User: How can a small binder grip a surface where exposed hydrophobic groups lie among acidic side chains and an arginine? The target is a glyoxalase-like domain-containing protein from Actinomycetes.

Target sequence: MANHWGGVTIDCIDVERVAAFWSVLLDRQRGPSQPGWVYLGQRGDPQPRLVFQPVKEPKHGKARLHLDVVVDDIAQVVALGGRFTGERHDYDEGVVVVMADPEEHEFCLAQYY

Starting minibinder: PLFYKKQTPLQKAINEFFKEVSKYFKNADDYKLFDKFQLAVKKGKKEEALKLLEEIKERFDFDDDAQKAYDEALKEIEAN

Co-folded model of the target and the binder:
């Protein structure tokens, strides 16, 4: 059996708030979890789980990793409470904008033309 | 980023303009106006692009940095 990508864990002060943002953005439902945590997806799903882990320490500085999310319409994400960081890239295939989630976790939205 | 390509001077001016103007965005309609504008630019629809650029300027109260980015975008659009 080969190694595989099992999930991504995001540290949050307010797990419910951050998880709600990503649940709507990705159209992914909560799966089995533990008290105080939220898991989007479950073991065996075709995509890795997204895990929201409660922490006490607030984020400092820019994220060292970020998710790339392909969306049908970047404008829909604006309504979810994400913030534009101001970084944008335009390519023949589509546009990429860099967003921050409710706890300032940076990620990329990509929209194909 | 999922894509890889170097940017033209026009694309760079549009990206710098987005950087300055996106700080004013309050809702999805604000982003949609910008998206219509950049798509018009990408398709070479100069008159449409200039009209939409003016609509963006009229919608927001630009500071000096946003005005500078607007001026550079206008210059690059008119040059192409």
């Amino acid at each position: 059996m080969a190694n595989h990508w099992g999930g991504v864990t995001i540290d949050c002060i307010d797990v419910e708030r951050v998880a709600a943002f990503w649940s709507v953005l990705l159209d992914r439902q909560r799966g089995p979890s533990q008290p105080g945590w939220v898991y989007l997806g479950q073991r065996g799903d075709p995509q890795p789980r997204l895990v929201f882990q409660p922490v006490k320490e607030p984020k400092h500085g820019k994220a060292r990793l970020h998710l790339d999310v392909v969306v049908d319409d970047i404008a829909q994400v604006v309504a979810l409470g994400g913030r534009f960081t101001g970084e944008r890239h335009d390519y023949d295939e589509g546009v990429v904008v860099v967003m921050a989630d409710p706890e300032e976790h940076e990620f990329c939205l990509a929209q194909y033309y | 980023p999922l894509f890889y390509k170097k940017q033209t001077p026009l694309q760079k001016a549009i990206n710098e303009f987005f950087k300055e103007v996106s700080k004013y965005f309050k809702n999805a309609d604000d982003y949609k106006l910008f998206d219509k504008f950049q798509l018009a630019v990408k398709k070479g629809k100069k008159e449409e692009a200039l009209k939409l650029l003016e609509e963006i300027k009229e919608r927001f109260d630009f500071d000096d940095d946003a005005q500078k980015a607007y001026d550079e975008a206008l210059k690059e659009i008119e040059a192409n």

Model: It has to cover the nonpolar patches while leaving charged groups a partner or access to water. This binder meets the site with its N-terminal loop and two helices. Every structure and binding verdict here comes from computation, not from experiment.

User: What does A28W/F34D do to the starting binder?

Model: It makes a far poorer predicted binder, so the start remains the running best. In helix 2, Ala28 originally rests against target Ala75, and Phe34 against target Arg88. The variant cannot be placed reliably, so crowding by tryptophan and lost cover for the arginine are only possible explanations.

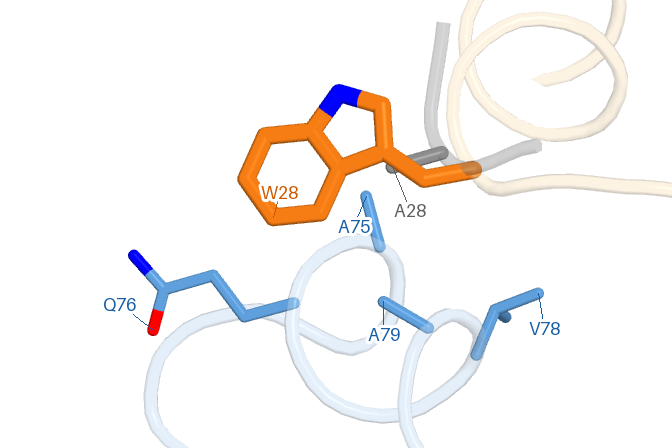
A28W near target Ala75, Val78 and Ala79, with the old side chain gray, the new one orange and target residues blue. Throughout, dashed lines are the polar contacts of just the one model drawn; the discussion ignores those that don't recur across predictions.

User: And L2A/K5S, in the N-terminal loop?

Model: Predicted binding is far stronger, and both changes carry forward. Ala2 gives up leucine's contact with target Asp68, which binder Pro1 takes over. Where Lys5 leaned on target Tyr91, Ser5 hydrogen-bonds to target Glu93 and the Asp92 backbone. Smaller side chains may let the loop settle closer.

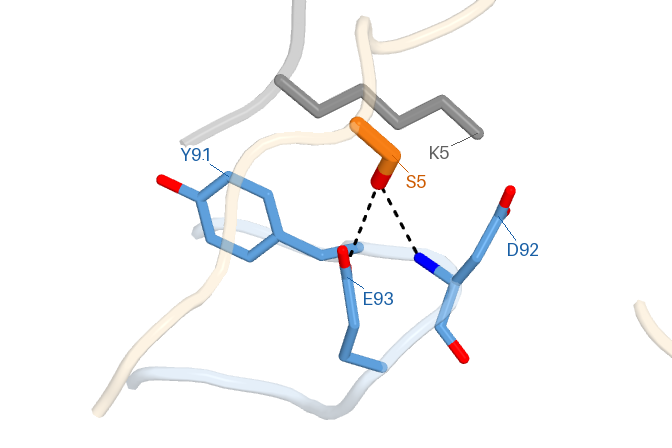
K5S beside target Tyr91, Asp92 and Glu93.

User: How does Q11M/N27E compare with that running best?

Model: It underperforms badly in silico. Both positions only graze the target before and after, so their own contacts explain little. Elsewhere, binder Ser5 loses its bond to the target Asp92 backbone.

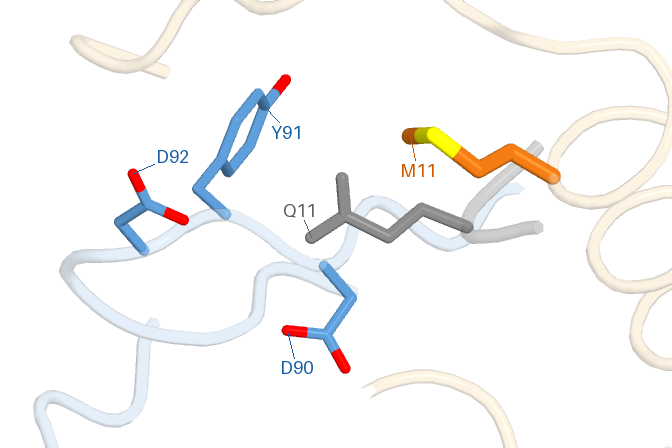
Q11M near target Asp90, Tyr91 and Asp92.

User: What about S5A/K26R?

Model: The predicted effect is strongly negative. Alanine lacks serine's hydroxyl, and the bonds to target Asp92 and Glu93 disappear. Binder Phe3 also loses some packing, suggesting a loosened loop. Arg26 gives up only a faint touch on target Val78.

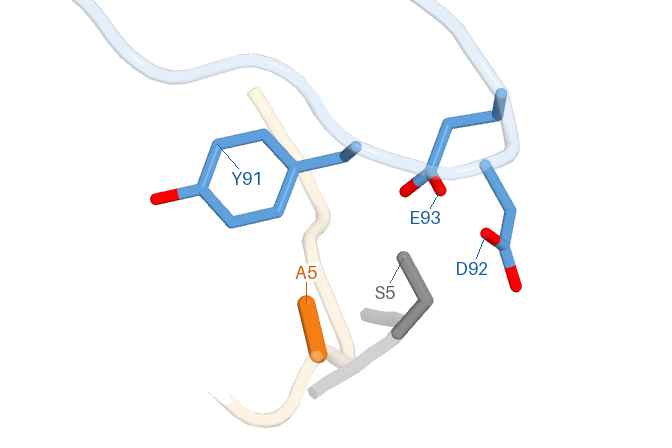
S5A beside target Tyr91, Asp92 and Glu93.

User: What happens with F3Y/Q11D?

Model: Predicted binding is much weaker. Phe3 nestles among target Tyr91, Gly94, Val95, Val96, Ala110 and Tyr112, whereas Tyr3 reaches only Tyr91. The added hydroxyl may fit poorly in this largely nonpolar pocket. Asp11 makes no lasting contact, perhaps repelled by target Asp90 and Asp92.

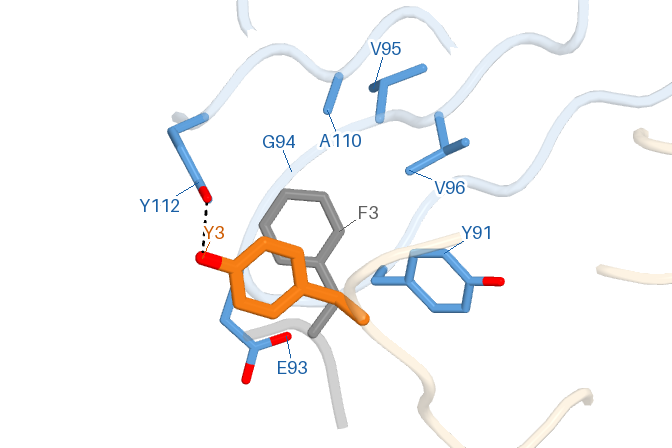
F3Y with target Tyr91, Val96, Ala110 and Tyr112.

User: And D35E/Q38P, in helix 2?

Model: This is a better predicted binder and becomes the running best. Gln38 hydrogen-bonded to target Arg88 and Tyr113, while Pro38 lies against Arg88. Asp35 had no stable contact, and Glu35 sits near the like charge of target Asp73, which hardly explains a gain. The benefit may be indirect, as binder Asn15 and Lys42 gain bonds to the target backbone at Asp90 and Asp92, respectively.

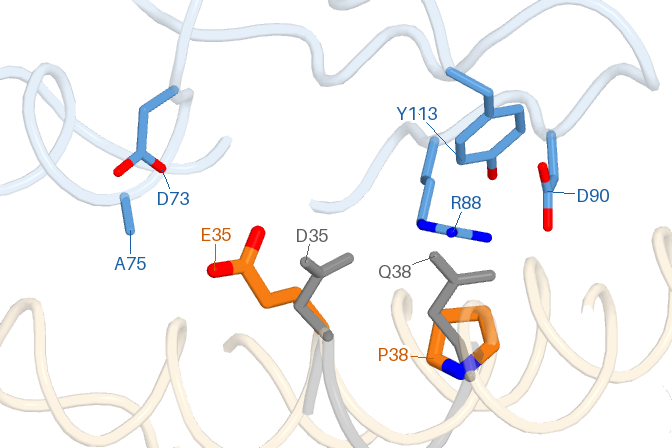
D35E/Q38P with target Asp73, Arg88 and Tyr113.

User: What does S5K/Q7N do?

Model: It is predicted to be harmful. Lys5 trades serine's bonds to target Asp92 and Glu93 for contact with Tyr91, which Gln7 touched but Asn7 does not. A positive charge near these acids seems no substitute for well-placed hydrogen bonds.

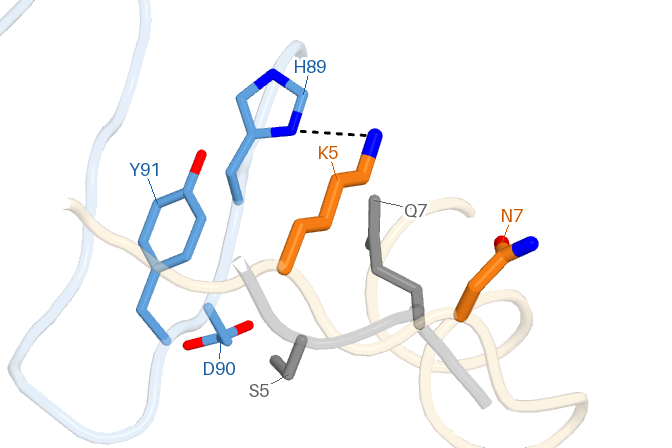
S5K/Q7N near target His89, Asp90 and Tyr91, with the old binder overlaid on the new pose.

User: How does A2V/Q11H fare?

Model: It underperforms in silico. Val2 loses the backbone hydrogen bond that Ala2 makes to target Tyr112. His11 lies against target Asp90 and Tyr91 but lacks glutamine's bond to Asp92. Either loss could matter.

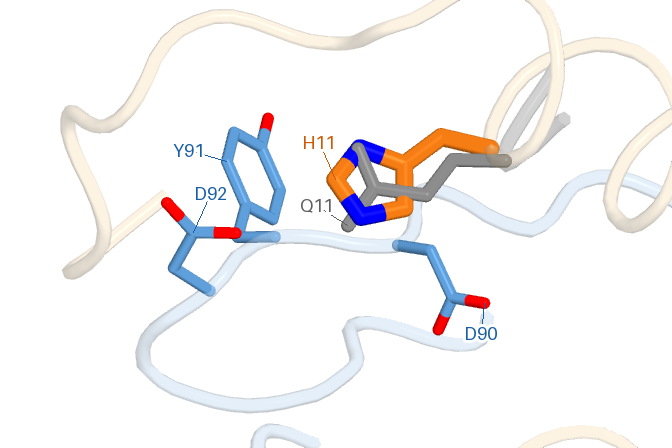
Q11H beside target Asp90, Tyr91 and Asp92.

User: And S5N/Q7W?

Model: This variant is a far poorer predicted binder. Asn5 touches target Tyr91 without reproducing serine's bonds, and Trp7 finds no steady partner. The backbone bond from binder Tyr4 to target Glu93 also goes. Polarity alone appears insufficient at position 5.

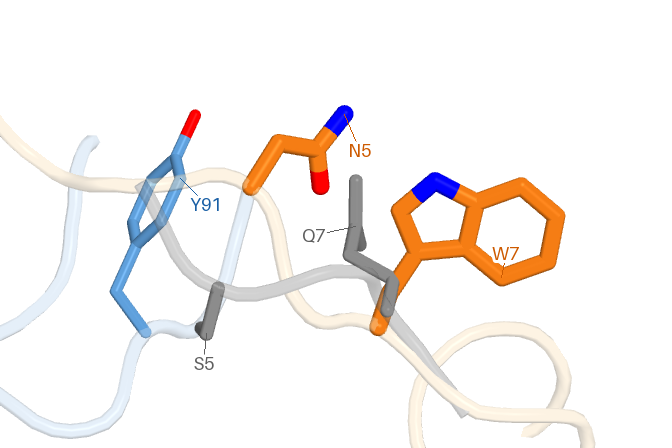
S5N/Q7W near target Tyr91, with the old binder overlaid on the new pose.

User: What comes of S22T/P38S?

Model: The pair is predicted to be harmless, with no clear gain, so the running best stays. Thr22 keeps serine's contact with target Phe84 and adds Gly86. Ser38 replaces proline's packing against target Arg88 with a hydrogen bond, possibly an even trade.

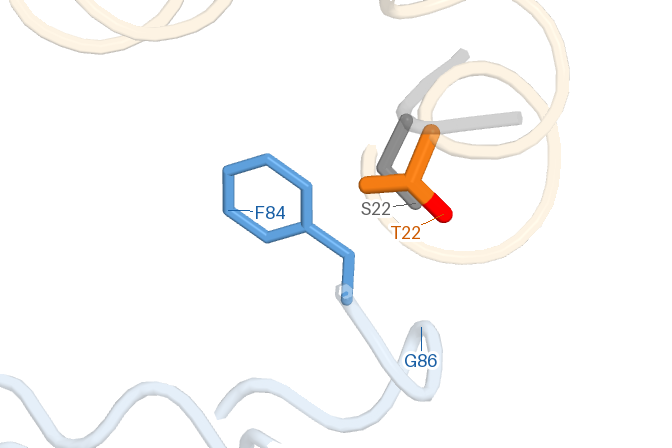
S22T beside target Phe84 and Gly86.

User: What about Y31M/K42W?

Model: Predicted binding is far weaker, with no trustworthy placement of the binder. Tyr31 had covered target Ile74, Ala75, Val78 and Phe84, while Lys42 touched target Tyr113 and bonded to the Asp92 backbone. Methionine may cover that hydrophobic patch less well, and tryptophan lacks lysine's flexible reach.

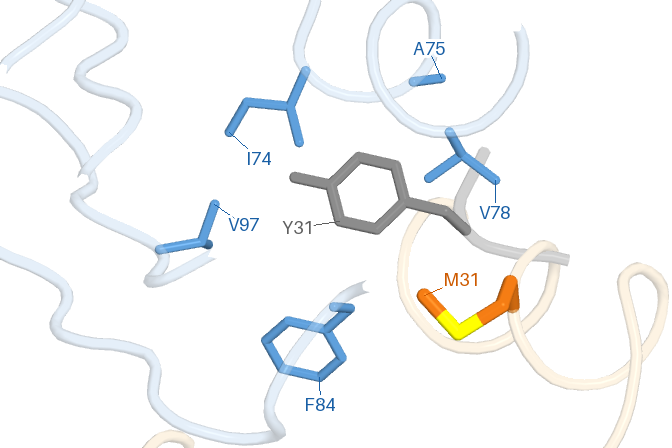
Y31M with target Ile74, Ala75, Val78 and Phe84.

User: And N15T/E35Y?

Model: The predicted effect is negative. Thr15 keeps the bond to the target Arg88 backbone but drops asparagine's other contacts with Arg88, His89 and Asp90. Tyr35 removes the like-charge pairing with target Asp73 and rests on Ala75, yet the variant gains nothing overall.

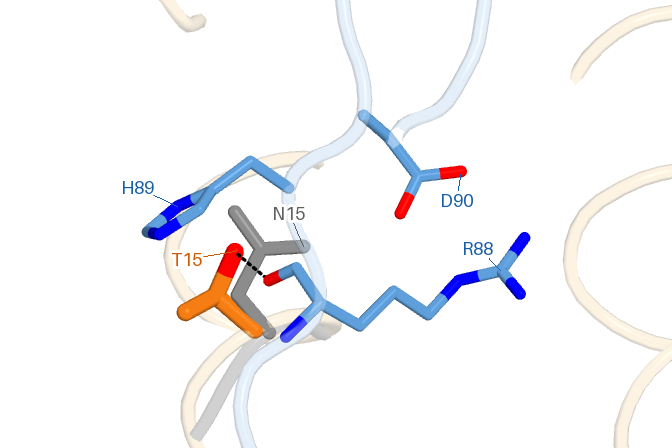
N15T beside target Arg88, His89 and Asp90.

User: How does K19F/K32Y do?

Model: It is a poorer predicted binder. Phe19 touches target Gly86 as lysine did, and Tyr32 keeps contact with target Ala75 while adding a bond to Asp73. These contacts do not explain the decline, though binder Ala2 loses its bond to target Tyr112.

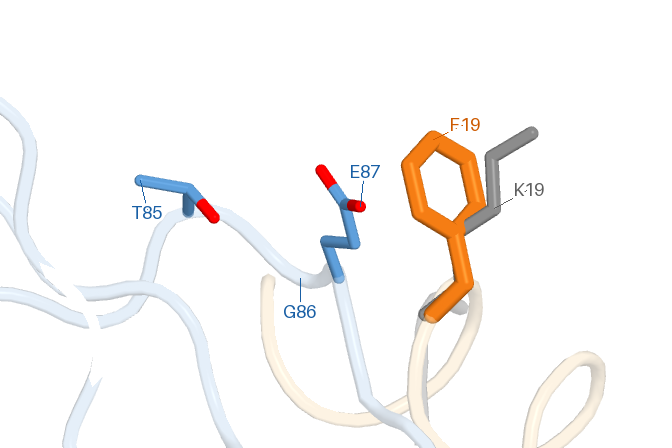
K19F near target Thr85, Gly86 and Glu87.

User: What does P1L/F3R do?

Model: It weakens predicted binding. Arg3 leaves phenylalanine's pocket for a salt bridge with target Asp92. Leu1 fills the vacancy, whereas Pro1 lay against target Asp68, Ala110 and Tyr112. Binder Ala2, Tyr4 and Ser5 lose hydrogen bonds, suggesting that filling the pocket this way pulls the loop out of register.

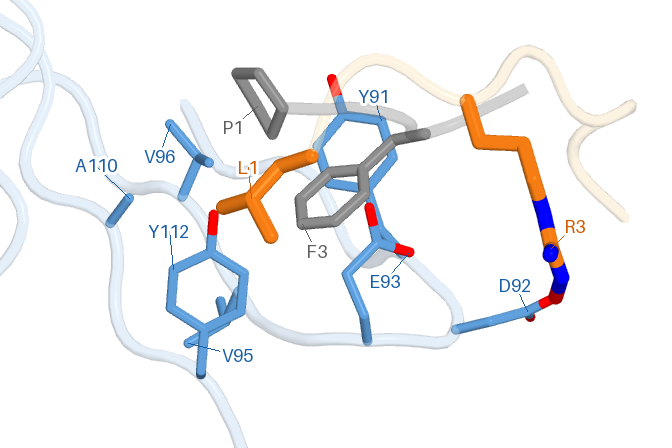
P1L/F3R with target Tyr91, Asp92, Val96 and Tyr112, the old binder overlaid on the new pose.

User: And Q7P/N27S?

Model: The predicted effect is about neutral, and the pair is not kept. Pro7 loses glutamine's contact with target Tyr91, apparently at little cost. Position 27 has no lasting contact with either side chain.

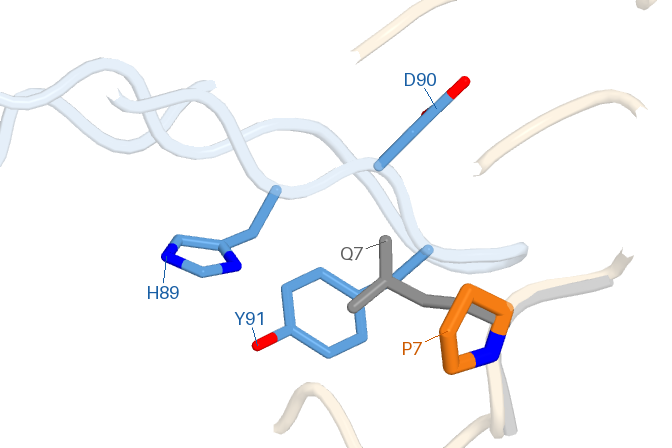
Q7P near target His89, Asp90 and Tyr91.

User: What about S5I/Y31W?

Model: It is predicted to be very harmful, and the binding geometry is uncertain. Isoleucine has no hydroxyl to offer target Asp92 and Glu93, and tryptophan may be too bulky for tyrosine's place by target Ile74 and Phe84. Their shares cannot be separated.

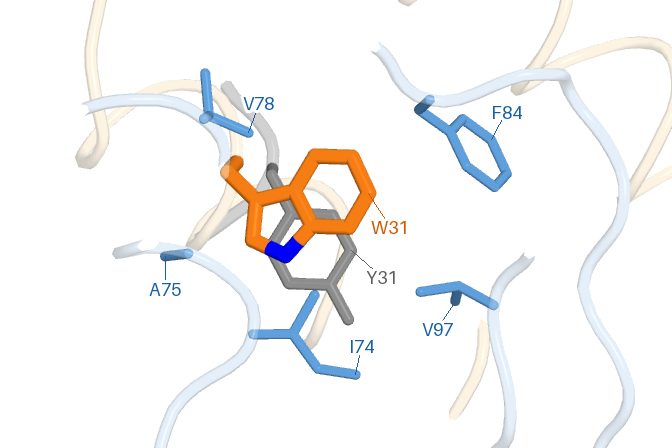
Y31W with target Ile74, Ala75, Val78 and Phe84.

User: How does Q7P/N15S fare?

Model: It outperforms the running best in silico and replaces it. Here Pro7 retains glutamine's contact with target Tyr91. Of asparagine's contacts, Ser15 keeps only the bond to the target Arg88 backbone, while binder Gln11 gains packing with target Tyr91, and binder Phe18 with target Glu87. Serine may let helix 1 settle more snugly. Threonine made the same bond in a poorer variant, so its branching or the accompanying change may account for the difference.

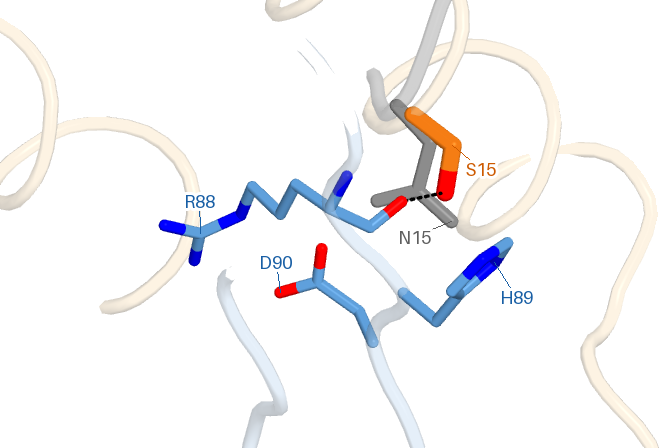
N15S beside target Arg88, His89 and Asp90.

User: And Q11K/F18V?

Model: The predicted effect is strongly negative, and no dependable complex emerges. Phe18 had spanned target Phe84, Gly86, Glu87, Arg88 and Val97, a surface probably too broad for valine. Lys11 may also fail to reproduce glutamine's bond to target Asp92.

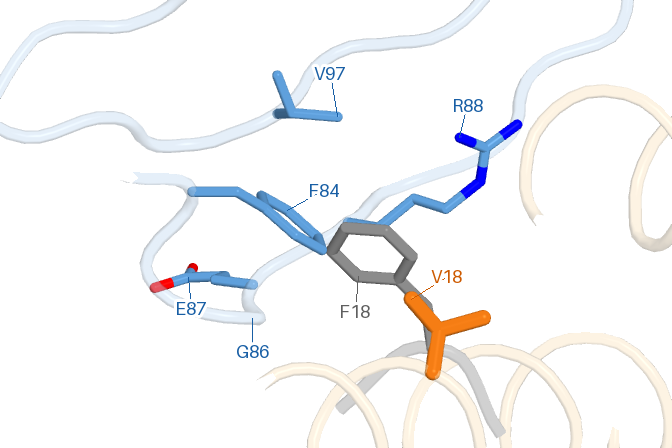
F18V with target Phe84, Gly86, Arg88 and Val97.

User: Which design is best overall, and what does this target want?

Model: The best carries L2A/K5S/Q7P/N15S/D35E/Q38P. It is a far better predicted binder than the start, with a confidently modelled interface.

Final sequence: PAFYSKPTPLQKAISEFFKEVSKYFKNADDYKLFEKFPLAVKKGKKEEALKLLEEIKERFDFDDDAQKAYDEALKEIEAN

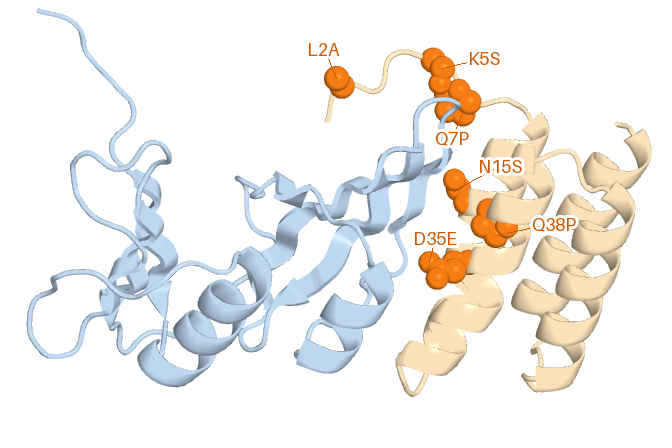
The final complex, with the target pale blue, the binder pale orange and side chains that differ from the start as orange spheres.

Because changes come in pairs, the preferences of single positions are inferences. In the binder's loop, the predictions favor Phe3 in the pocket lined by target Tyr91, Val96 and Tyr112, with compact Pro1 and Ala2 before it. They also favor Ser5 bonding to target Asp92 and Glu93, since every variant that replaces it does worse.

On the binder's helices, they favor aromatic Phe18 and Tyr31 around target Phe84, Gln11 and Lys42 bonding to target Asp92, and a small, polar Ser15 at the target Arg88 backbone. Binder Ala28 fits against target Ala75, while binder Phe34 and Pro38 cover Arg88, with serine also tolerated at 38.

They disfavor tyrosine or arginine at binder position 3, tryptophan at 28, 31 or 42, and removing the rings at 18, 31 or 34. Above all, they favor preserving the loop's hydrogen bonds over trading them for a new salt bridge or extra bulk.